Engineer: A phenylalanine on a strand of the cell shape-determining protein MreC, from candidate division WOR_3 bacterium SM23_60, lies against the first helix of a 71-residue minibinder.

The target sequence is: MLISHNRITKLEKEVSKLQLENTELRRKILLDTTELTTIEFDVVRTKIIGRDPANINGFLLIDKGKDEKLYVNQPVVSVAGLVGRIKYVSTGYSIVETIDNRGFAVSAVDQETGVHGIVKQRGSLYFDFIKTRDEVHIGDSIVTSGMSNIFPEGILIGTVSRISTNHDLYFKPVQLTPSVNINQILSVYVLFSSDTSRPMAVPLNNAVTSDITEHAP

The starting binder is: SIERKARIANTQSKLLIAMMNMLKRDGPDEELMEILKELFKKQFKVFESIKGPDNKTTKKLKEMYEDIVNN

This is the structural model for those sequences.
């Protein structure tokens, strides 16, 4: 009698554990499939038609505009990573605010460690708001975080090239080498993305104000 | 986390696929296509190492790539 009760209790505990594991595995499979397959990408290749030194301190002029359905805040990429975002759209051309612009900022994450911060252009490209105790290493890839609804998660921005340590600072300066050299690229690609799981799909870059809010310390 | 690394590898793989599809659709560039293929293989291998060859997304990414290469 007592031995049979102990066996029943042990089996009931094992069943409950397996049921919990099954539920967690099913949820993980659903999230994996939904998140990884619901964002669809297309790109429009553009030619850089202007880099006038008098007007181009981190801006590009491209040969596509409203006729190709470009809109403000669309991500702009190259093969090597993030170029910037659409700043202005006309009928036959657009202006790109690039990672070289002193006003550039994007929510970002360290791909290796998961540390979040904001990439800002301050004469060099920096991964800002990194606490001194945050785990960031030289050579780590810094990617867009997807938190702003402007940039999808995972677009390469750059690699950590220098970490300055000063025991008097709450935040440590983390300098990046950009993955894209804006002065050497021949083509840029304007990113179109959509989430097929949403019944009233809205372009990911509708939230201009949230990008400003996220980047303001 | 392993989930974050998988999401990032998937995004980068899909972006490269989108660029390859665009080249086939709008204006072939054989040198760029070979660069994109090599970059995709690297990102796909990272994703496959995380989620395995039997994962639904792994199979979809491989199918999309093979369609591009074989057409």
């Amino acid at each position: 009698m007592l031995i049979s009760h102990n066996r029943i209790t042990k089996l009931e505990k094992e069943v409950s554990k397996l049921q919990l594991e099954n539920t967690e595995l099913r949820r993980k499979i659903l999230l994996d499939t939904t998140e990884l397959t619901t964002i669809e990408f297309d790109v429009v290749r553009t030619k850089i038609i202007g880099r006038d030194p008098a007007n181009i301190n981190g801006f590009l002029l491209i040969d596509k505009g409203k006729d190709e359905k470009l809109y403000v805040n669309q991500p702009v990429v190259s093969v090597a990573g993030l170029v910037g975002r659409i700043k202005y759209v006309s009928t036959g051309y657009s202006i790109v605010e690039t990672i070289d612009n002193r006003g550039f900022a994007v929510s970002a994450v360290d791909q290796e460690t998961g540390v979040h911060g904001i990439v800002k252009q301050r004469g060099s490209l920096y991964f800002d708001f990194i606490k001194t105790r945050d785990e960031v290493h030289i050579g780590d890839s810094i990617v867009t975080s997807g938190m702003s609804n402007i940039f999808p998660e995972g677009i390469l921005i750059g690699t950590v090239s220098r970490i300055s340590t000063n025991h008097d600072l709450y935040f440590k300066p983390v300098q990046l080498t950009p993955s894209v050299n804006i002065n050497q690229i021949l083509s840029v690609y304007v990113l179109f993305s959509s989430d097929t799981s949403r019944p009233m799909a809205v372009p990911l870059n509708n939230a201009v104000t949230s990008d400003i809010t996220e980047h303001a310390p | 986390s392993i989930e974050r690394k998988a999401r990032i590898a998937n995004t980068q793989s899909k972006l490269l696929i989108a660029m390859m599809n665009m080249l086939k659709r709008d204006g072939p560039d054989e040198e760029l296509m070979e660069i994109l293929k090599e970059l995709f293989k690297k990102q796909f291998k990272v994703f496959e190492s995380i989620k395995g060859p039997d994962n639904k997304t792994t199979k979809k990414l491989k199918e999309m790539y093979e369609d591009i290469v074989n057409n």

Analyst: That binder is our first working design. All structures and outcomes here are computed predictions about the interface, not measurements.

Engineer: The first trial is p.Arg4Tyr/p.Ala18Tyr, in helix 1. Binder Arg4 hydrogen-bonds to the backbone of target Gln111 and Glu112, and Ala18 meets that phenylalanine, target Phe41. What happens?

Analyst: It comes out far behind in the prediction. No reliable pose emerges, so contacts cannot explain why.

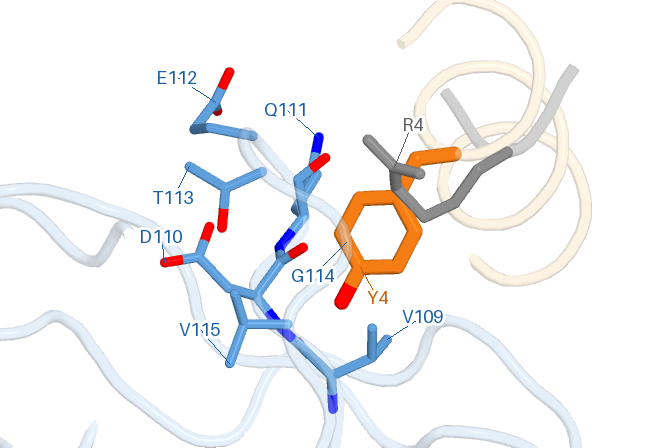
Overlay of p.Arg4Tyr on the earlier pose near target Gln111 and Glu112, with the old side chain gray, the new orange and target residues blue. Dashes in these pictures mark polar contacts in a single prediction; some don't hold up in repeat predictions, and the text doesn't count them.

Engineer: And p.Met19Leu/p.Arg25Ser/p.Phe47Trp/p.Lys56Tyr? Met19 touches target Val79 and Tyr189, Arg25 pairs with target Asp42, Phe47 meets target Leu36, and Lys56 has no steady partner.

Analyst: The modelled interaction gets much weaker. The binder shifts, Leu19 keeps only Tyr189, and Ser25 loses the salt bridge, while the new aromatics merely graze the target. Lost reach may contribute.

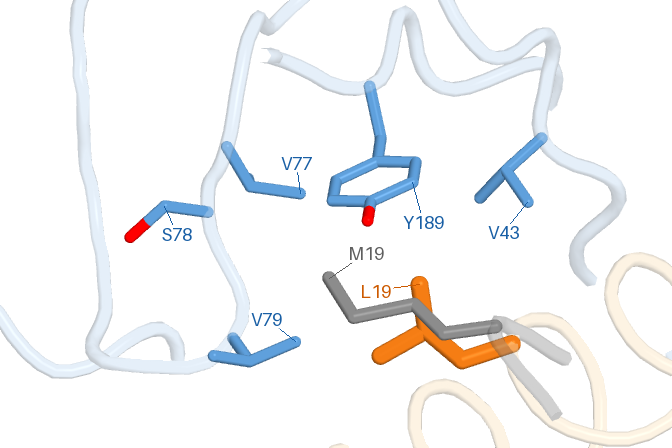
The change p.Met19Leu beside target Val79 and Tyr189.

Engineer: What about p.Arg4Thr/p.Arg25Lys/p.Leu39Pro/p.Phe47His? It replaces both those arginines, Phe47, and Leu39, which brushes target Val79 from helix 2.

Analyst: The modelled interface deteriorates sharply. In a shifted pose, Pro39 rests on Val79, but the other three new residues make no lasting contact. Charge alone seems insufficient at position 25.

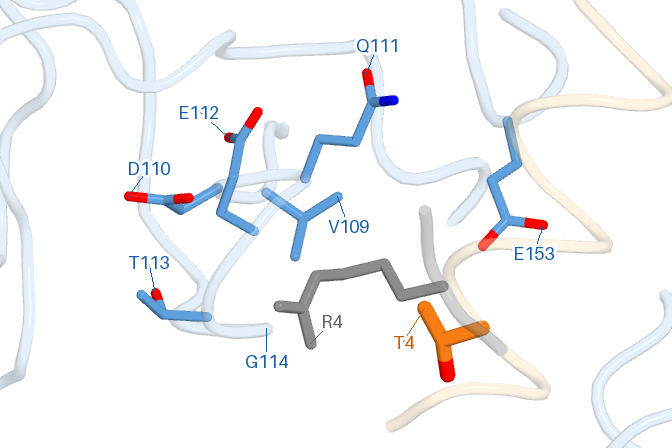
The change p.Arg4Thr with target Gln111, Glu112 and Gly114.

Engineer: How does p.Leu15Phe/p.Leu32Met fare? Leu15 sits against target Phe41 and Leu191, while Leu32, in helix 2, skims target Arg45, Val79 and Tyr189.

Analyst: It is predicted to destabilize the complex greatly. Met32 settles on Val79 and Tyr189, but Phe15 trades Phe41 for target Val77, and binder Thr11 loses its hydrogen bond to target Glu153. The ring may be too bulky to let helix 1 seat properly.

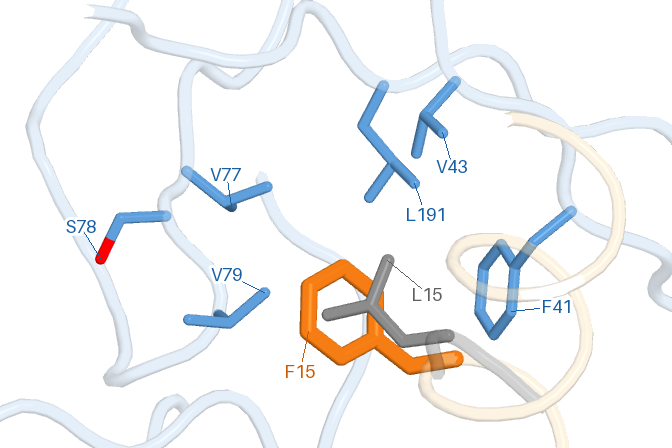
The change p.Leu15Phe among target Phe41, Val77 and Leu191.

Engineer: Next is p.Lys5Arg/p.Arg7Glu/p.Gln12Leu/p.Asn55Asp. Lys5 touches target Glu112, Arg7 pairs with target Glu153, Gln12 bonds to target Gly154's backbone, and loop residue Asn55 is free. The result?

Analyst: It falls far behind in the prediction. The binder moves, Glu7 and Leu12 disengage, and Arg4 loses its backbone bonds. Glu7 plausibly repels Glu153, and leucine's side chain cannot hydrogen-bond.

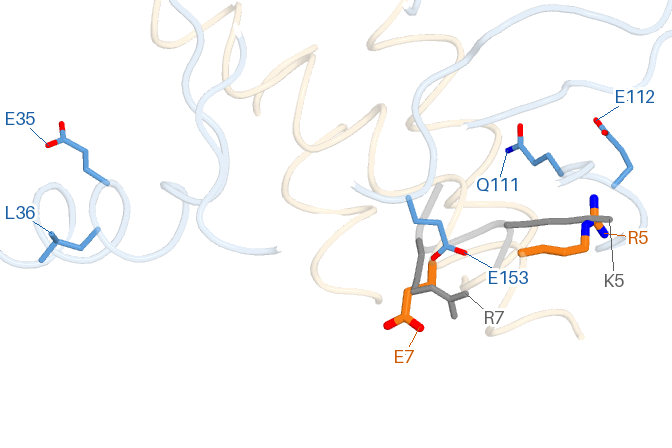
The changes p.Arg7Glu/p.Lys5Arg with target Glu112 and Glu153.

Engineer: And p.Arg4Lys/p.Leu15Glu/p.Leu23Arg/p.Leu39Ile? Besides the contacts of Arg4, Leu15 and Leu39, this involves Leu23's light touch on target Arg45.

Analyst: The modelled interaction becomes far weaker, with no dependable placement. Burying glutamate against hydrophobic target Phe41 could be costly, though that is only inference.

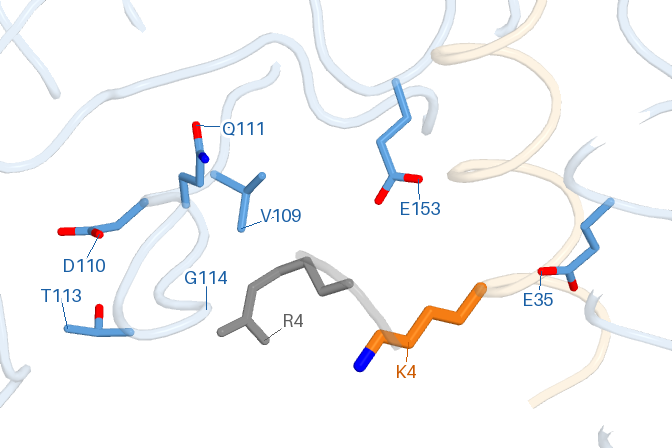
Overlay of p.Arg4Lys on the earlier pose near target Gln111 and Gly114.

Engineer: What of p.Glu3Gly/p.Arg4Gly/p.Ala6Val/p.Phe47Glu? Glu3 sits near the like-charged target Asp32, Arg4 holds the target's Gln111 loop, and Ala6 grazes target Leu36, Phe47's partner.

Analyst: A large destabilization is predicted. Val6 reaches target Leu31 and Thr34, but Gly4 releases the loop and Glu47 leaves Leu36. Those losses may outweigh the gain, and adjacent glycines may loosen the helix.

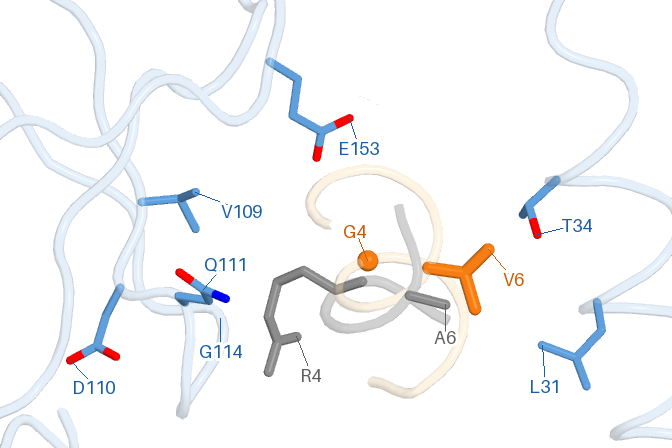
The changes p.Arg4Gly/p.Ala6Val with target Leu31, Thr34 and Gln111.

Engineer: Then p.Arg4His/p.Gln12Glu/p.Leu15Met/p.Leu23Lys? That alters two residues bonded to target backbone, plus the leucines at target Phe41 and Arg45.

Analyst: The prediction puts it far behind. Its pose is too uncertain to suggest which change matters.

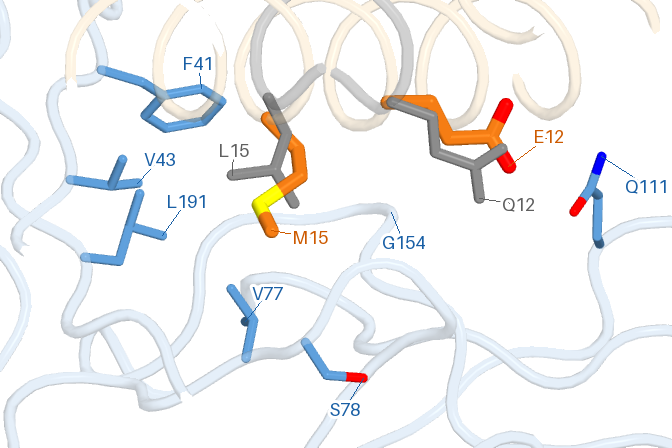
Overlay of p.Leu15Met/p.Gln12Glu on the earlier pose near target Phe41, Gly154 and Leu191.

Engineer: How about p.Arg4Asn/p.Lys60Thr? Arg4 holds its loop, and Lys60, in helix 3, forms a salt bridge with target Glu40.

Analyst: The modelled interface deteriorates greatly. The binder repositions, leaving Asn4 unpartnered and Thr60 against target Ile29, while binder Ile8 and Thr11 lose contacts around target Glu153. The long, basic side chains may have helped orient the binder.

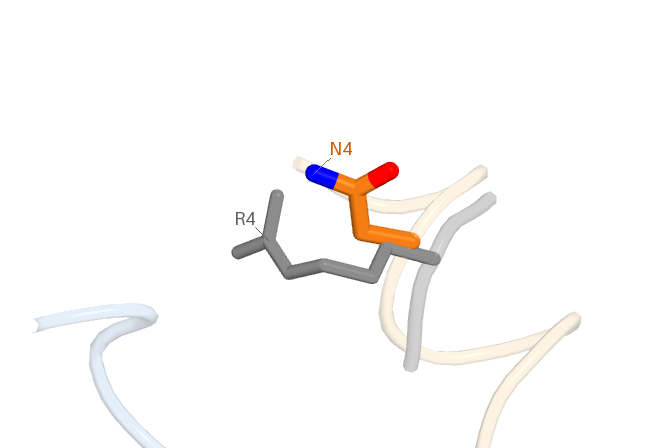
The change p.Arg4Asn, with the old binder overlaid on the new pose and no target residue near enough to draw.

Engineer: And p.Asn10Leu/p.Gln12Arg/p.Asp26Asn/p.Asn55Asp? Asn10 and Gln12 bond to the backbone of target Leu36 and Gly154, respectively; the others lack steady contacts.

Analyst: The modelled interaction gets weaker. Leu10 touches Leu36 without the hydrogen bond. Arg12 keeps Gly154 and adds target Gln111, but binder Arg4 and Ile8 lose some contacts, perhaps through crowding.

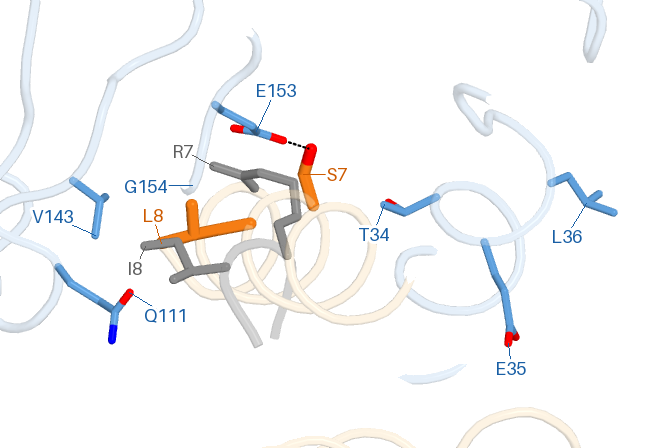
The changes p.Ile8Leu/p.Arg7Ser near target Val143, Glu153 and Gly154.

Engineer: What about p.Arg7Ser/p.Ile8Leu/p.Asp29Ser/p.Leu32Phe, which comes just before that trial? Arg7 and Asp29 pair with target Glu153 and Arg45, Ile8 nestles against target Val143 and Gly154, and Leu32 skims target Tyr189.

Analyst: It is predicted to destabilize the complex severely, and no trustworthy pose remains. Removing both salt bridges is a possible cause.

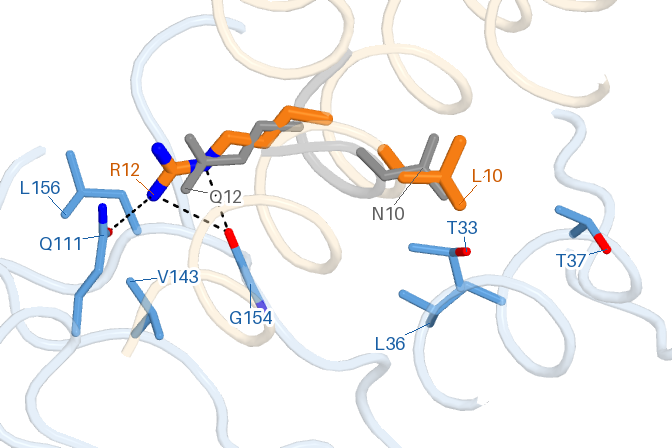
The changes p.Gln12Arg/p.Asn10Leu with target Leu36, Gln111 and Gly154.

Engineer: What does p.Glu3Met/p.Arg4Glu/p.Leu32Lys/p.Asn55Asp do? Glu3 lies near target Asp32, Arg4 holds the loop, Leu32 brushes target Arg45, and Asn55 is free.

Analyst: It lands far behind in the prediction. Glu4 bonds to target His116 instead, Lys32 touches target Val79, and binder Asp29 loses its bridge to Arg45. Glutamate probably cannot replace arginine as a donor to backbone carbonyls.

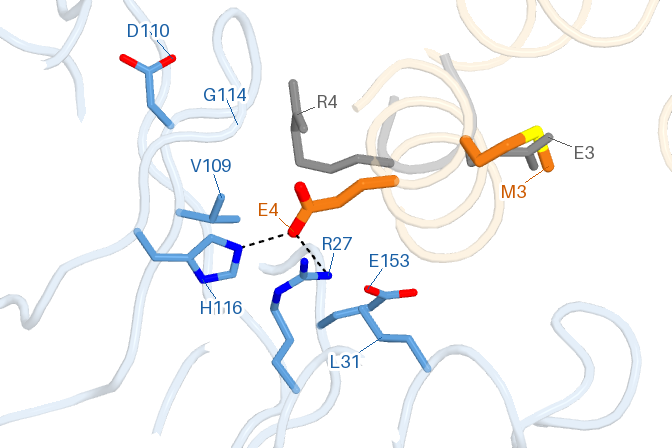
The changes p.Arg4Glu/p.Glu3Met with target Leu31, Gly114 and His116.

Engineer: And p.Ile35Gln/p.Leu39Pro, in helix 2? Ile35 has no steady partner, and Leu39 only brushes target Val79.

Analyst: The modelled interface improves, and this replaces the starting binder as the working design. Both new residues rest on Val79, binder Leu32 meets target Tyr189, and binder Lys51 bonds to target Leu31's backbone. Proline may reshape the helix usefully, but it also appears in an earlier losing trial, and neither change is isolated.

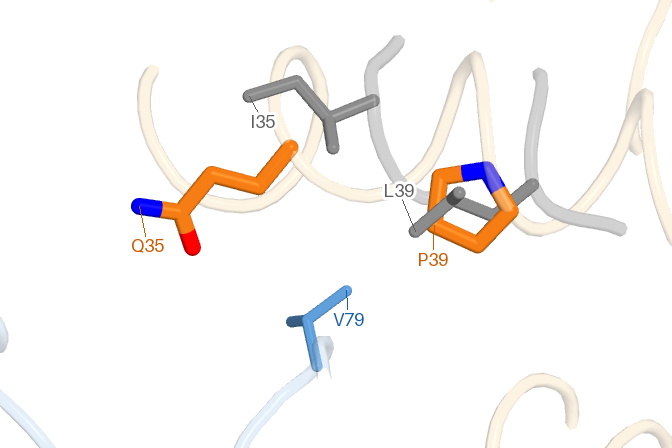
The changes p.Leu39Pro/p.Ile35Gln beside target Val79.

Engineer: On that design, what about p.Glu3Trp/p.Arg25His/p.Leu36Val/p.Lys51His? Glu3 and Lys51 now touch target Leu31, Arg25 holds target Asp42 and Val43, and binder Leu36 meets target Val79.

Analyst: The modelled interaction gets much weaker. Trp3 spreads over target Arg27, Leu30 and Leu31, and Val36 keeps Val79. However, His25 disengages, His51 loses the backbone bond, and binder Asp29 loses its salt bridge. The added packing apparently cannot repay the polar losses.

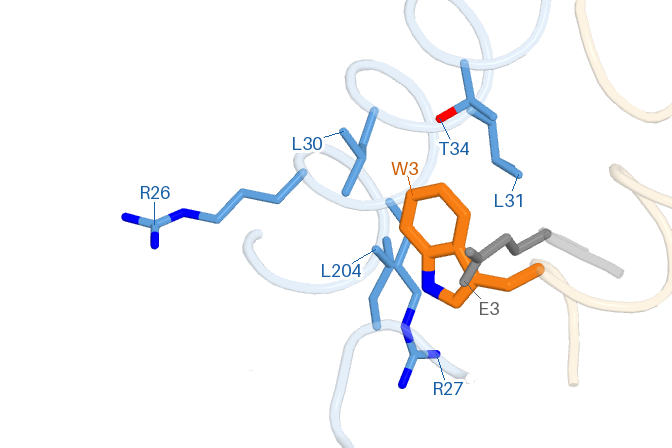
The change p.Glu3Trp with target Arg27, Leu30 and Leu31.

Engineer: And p.Ile8Val/p.Asp26Glu/p.Thr57Asp/p.Glu63Gln? Ile8 touches target Gln111, Val143 and Gly154; the others have no steady contacts in the working design.

Analyst: It comes out ahead in the prediction, and all four changes are kept. Val8 retains those partners, Glu26 grazes target Arg45, and Gln63 stays free. Asp57 lies against target Leu36 and bonds to its backbone, which may secure helix 3, although binder Arg4 loses part of its hold. No single change can take the credit.

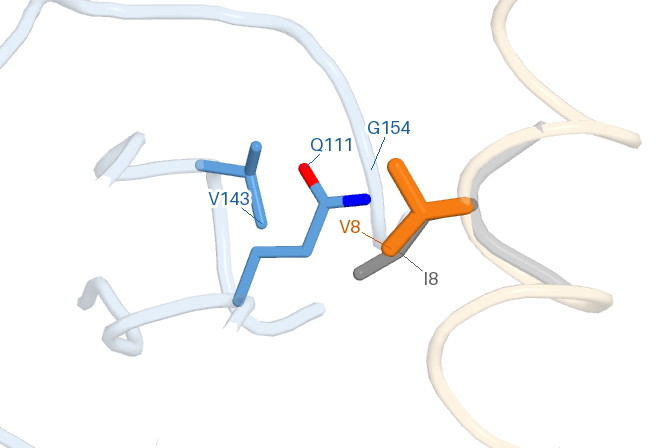
The change p.Ile8Val among target Gln111, Val143 and Gly154.

Engineer: Which design is best overall?

Analyst: The predictions favor the one carrying p.Ile8Val/p.Asp26Glu/p.Ile35Gln/p.Leu39Pro/p.Thr57Asp/p.Glu63Gln, whose interface is modelled with confidence: SIERKARVANTQSKLLIAMMNMLKREGPDEELMEQLKEPFKKQFKVFESIKGPDNKDTKKLKQMYEDIVNN

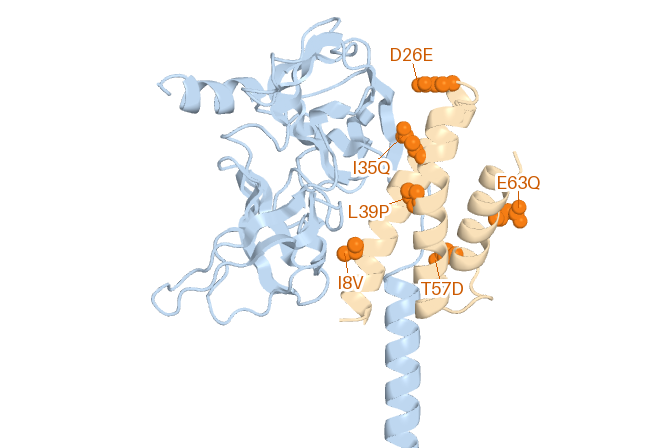
The final complex, with the target pale blue, the binder pale orange and side chains that differ from the start as orange spheres.

Engineer: So what does this target want from a binder?

Analyst: The predictions favor a helix with a hydrophobic middle: binder Thr11, Leu15 and Ala18 around target Phe41, and Met19 and Met22 against target Tyr189. Position 8 accommodates isoleucine or valine. Polar anchors flank that patch, with binder Arg4 and Gln12 bonding to target backbone, and binder Arg7, Arg25 and Asp29 pairing with target Glu153, Asp42 and Arg45. Gains accompany added contact from the supporting helices, at target Val79 and along the stretch from target Leu31 to Leu36.

They disfavor replacing those arginines, even with lysine at positions 4 or 25, putting bulk or charge at position 15, and trading hydrogen bonds for hydrophobic packing. Because every trial combines changes, each of these preferences remains an inference.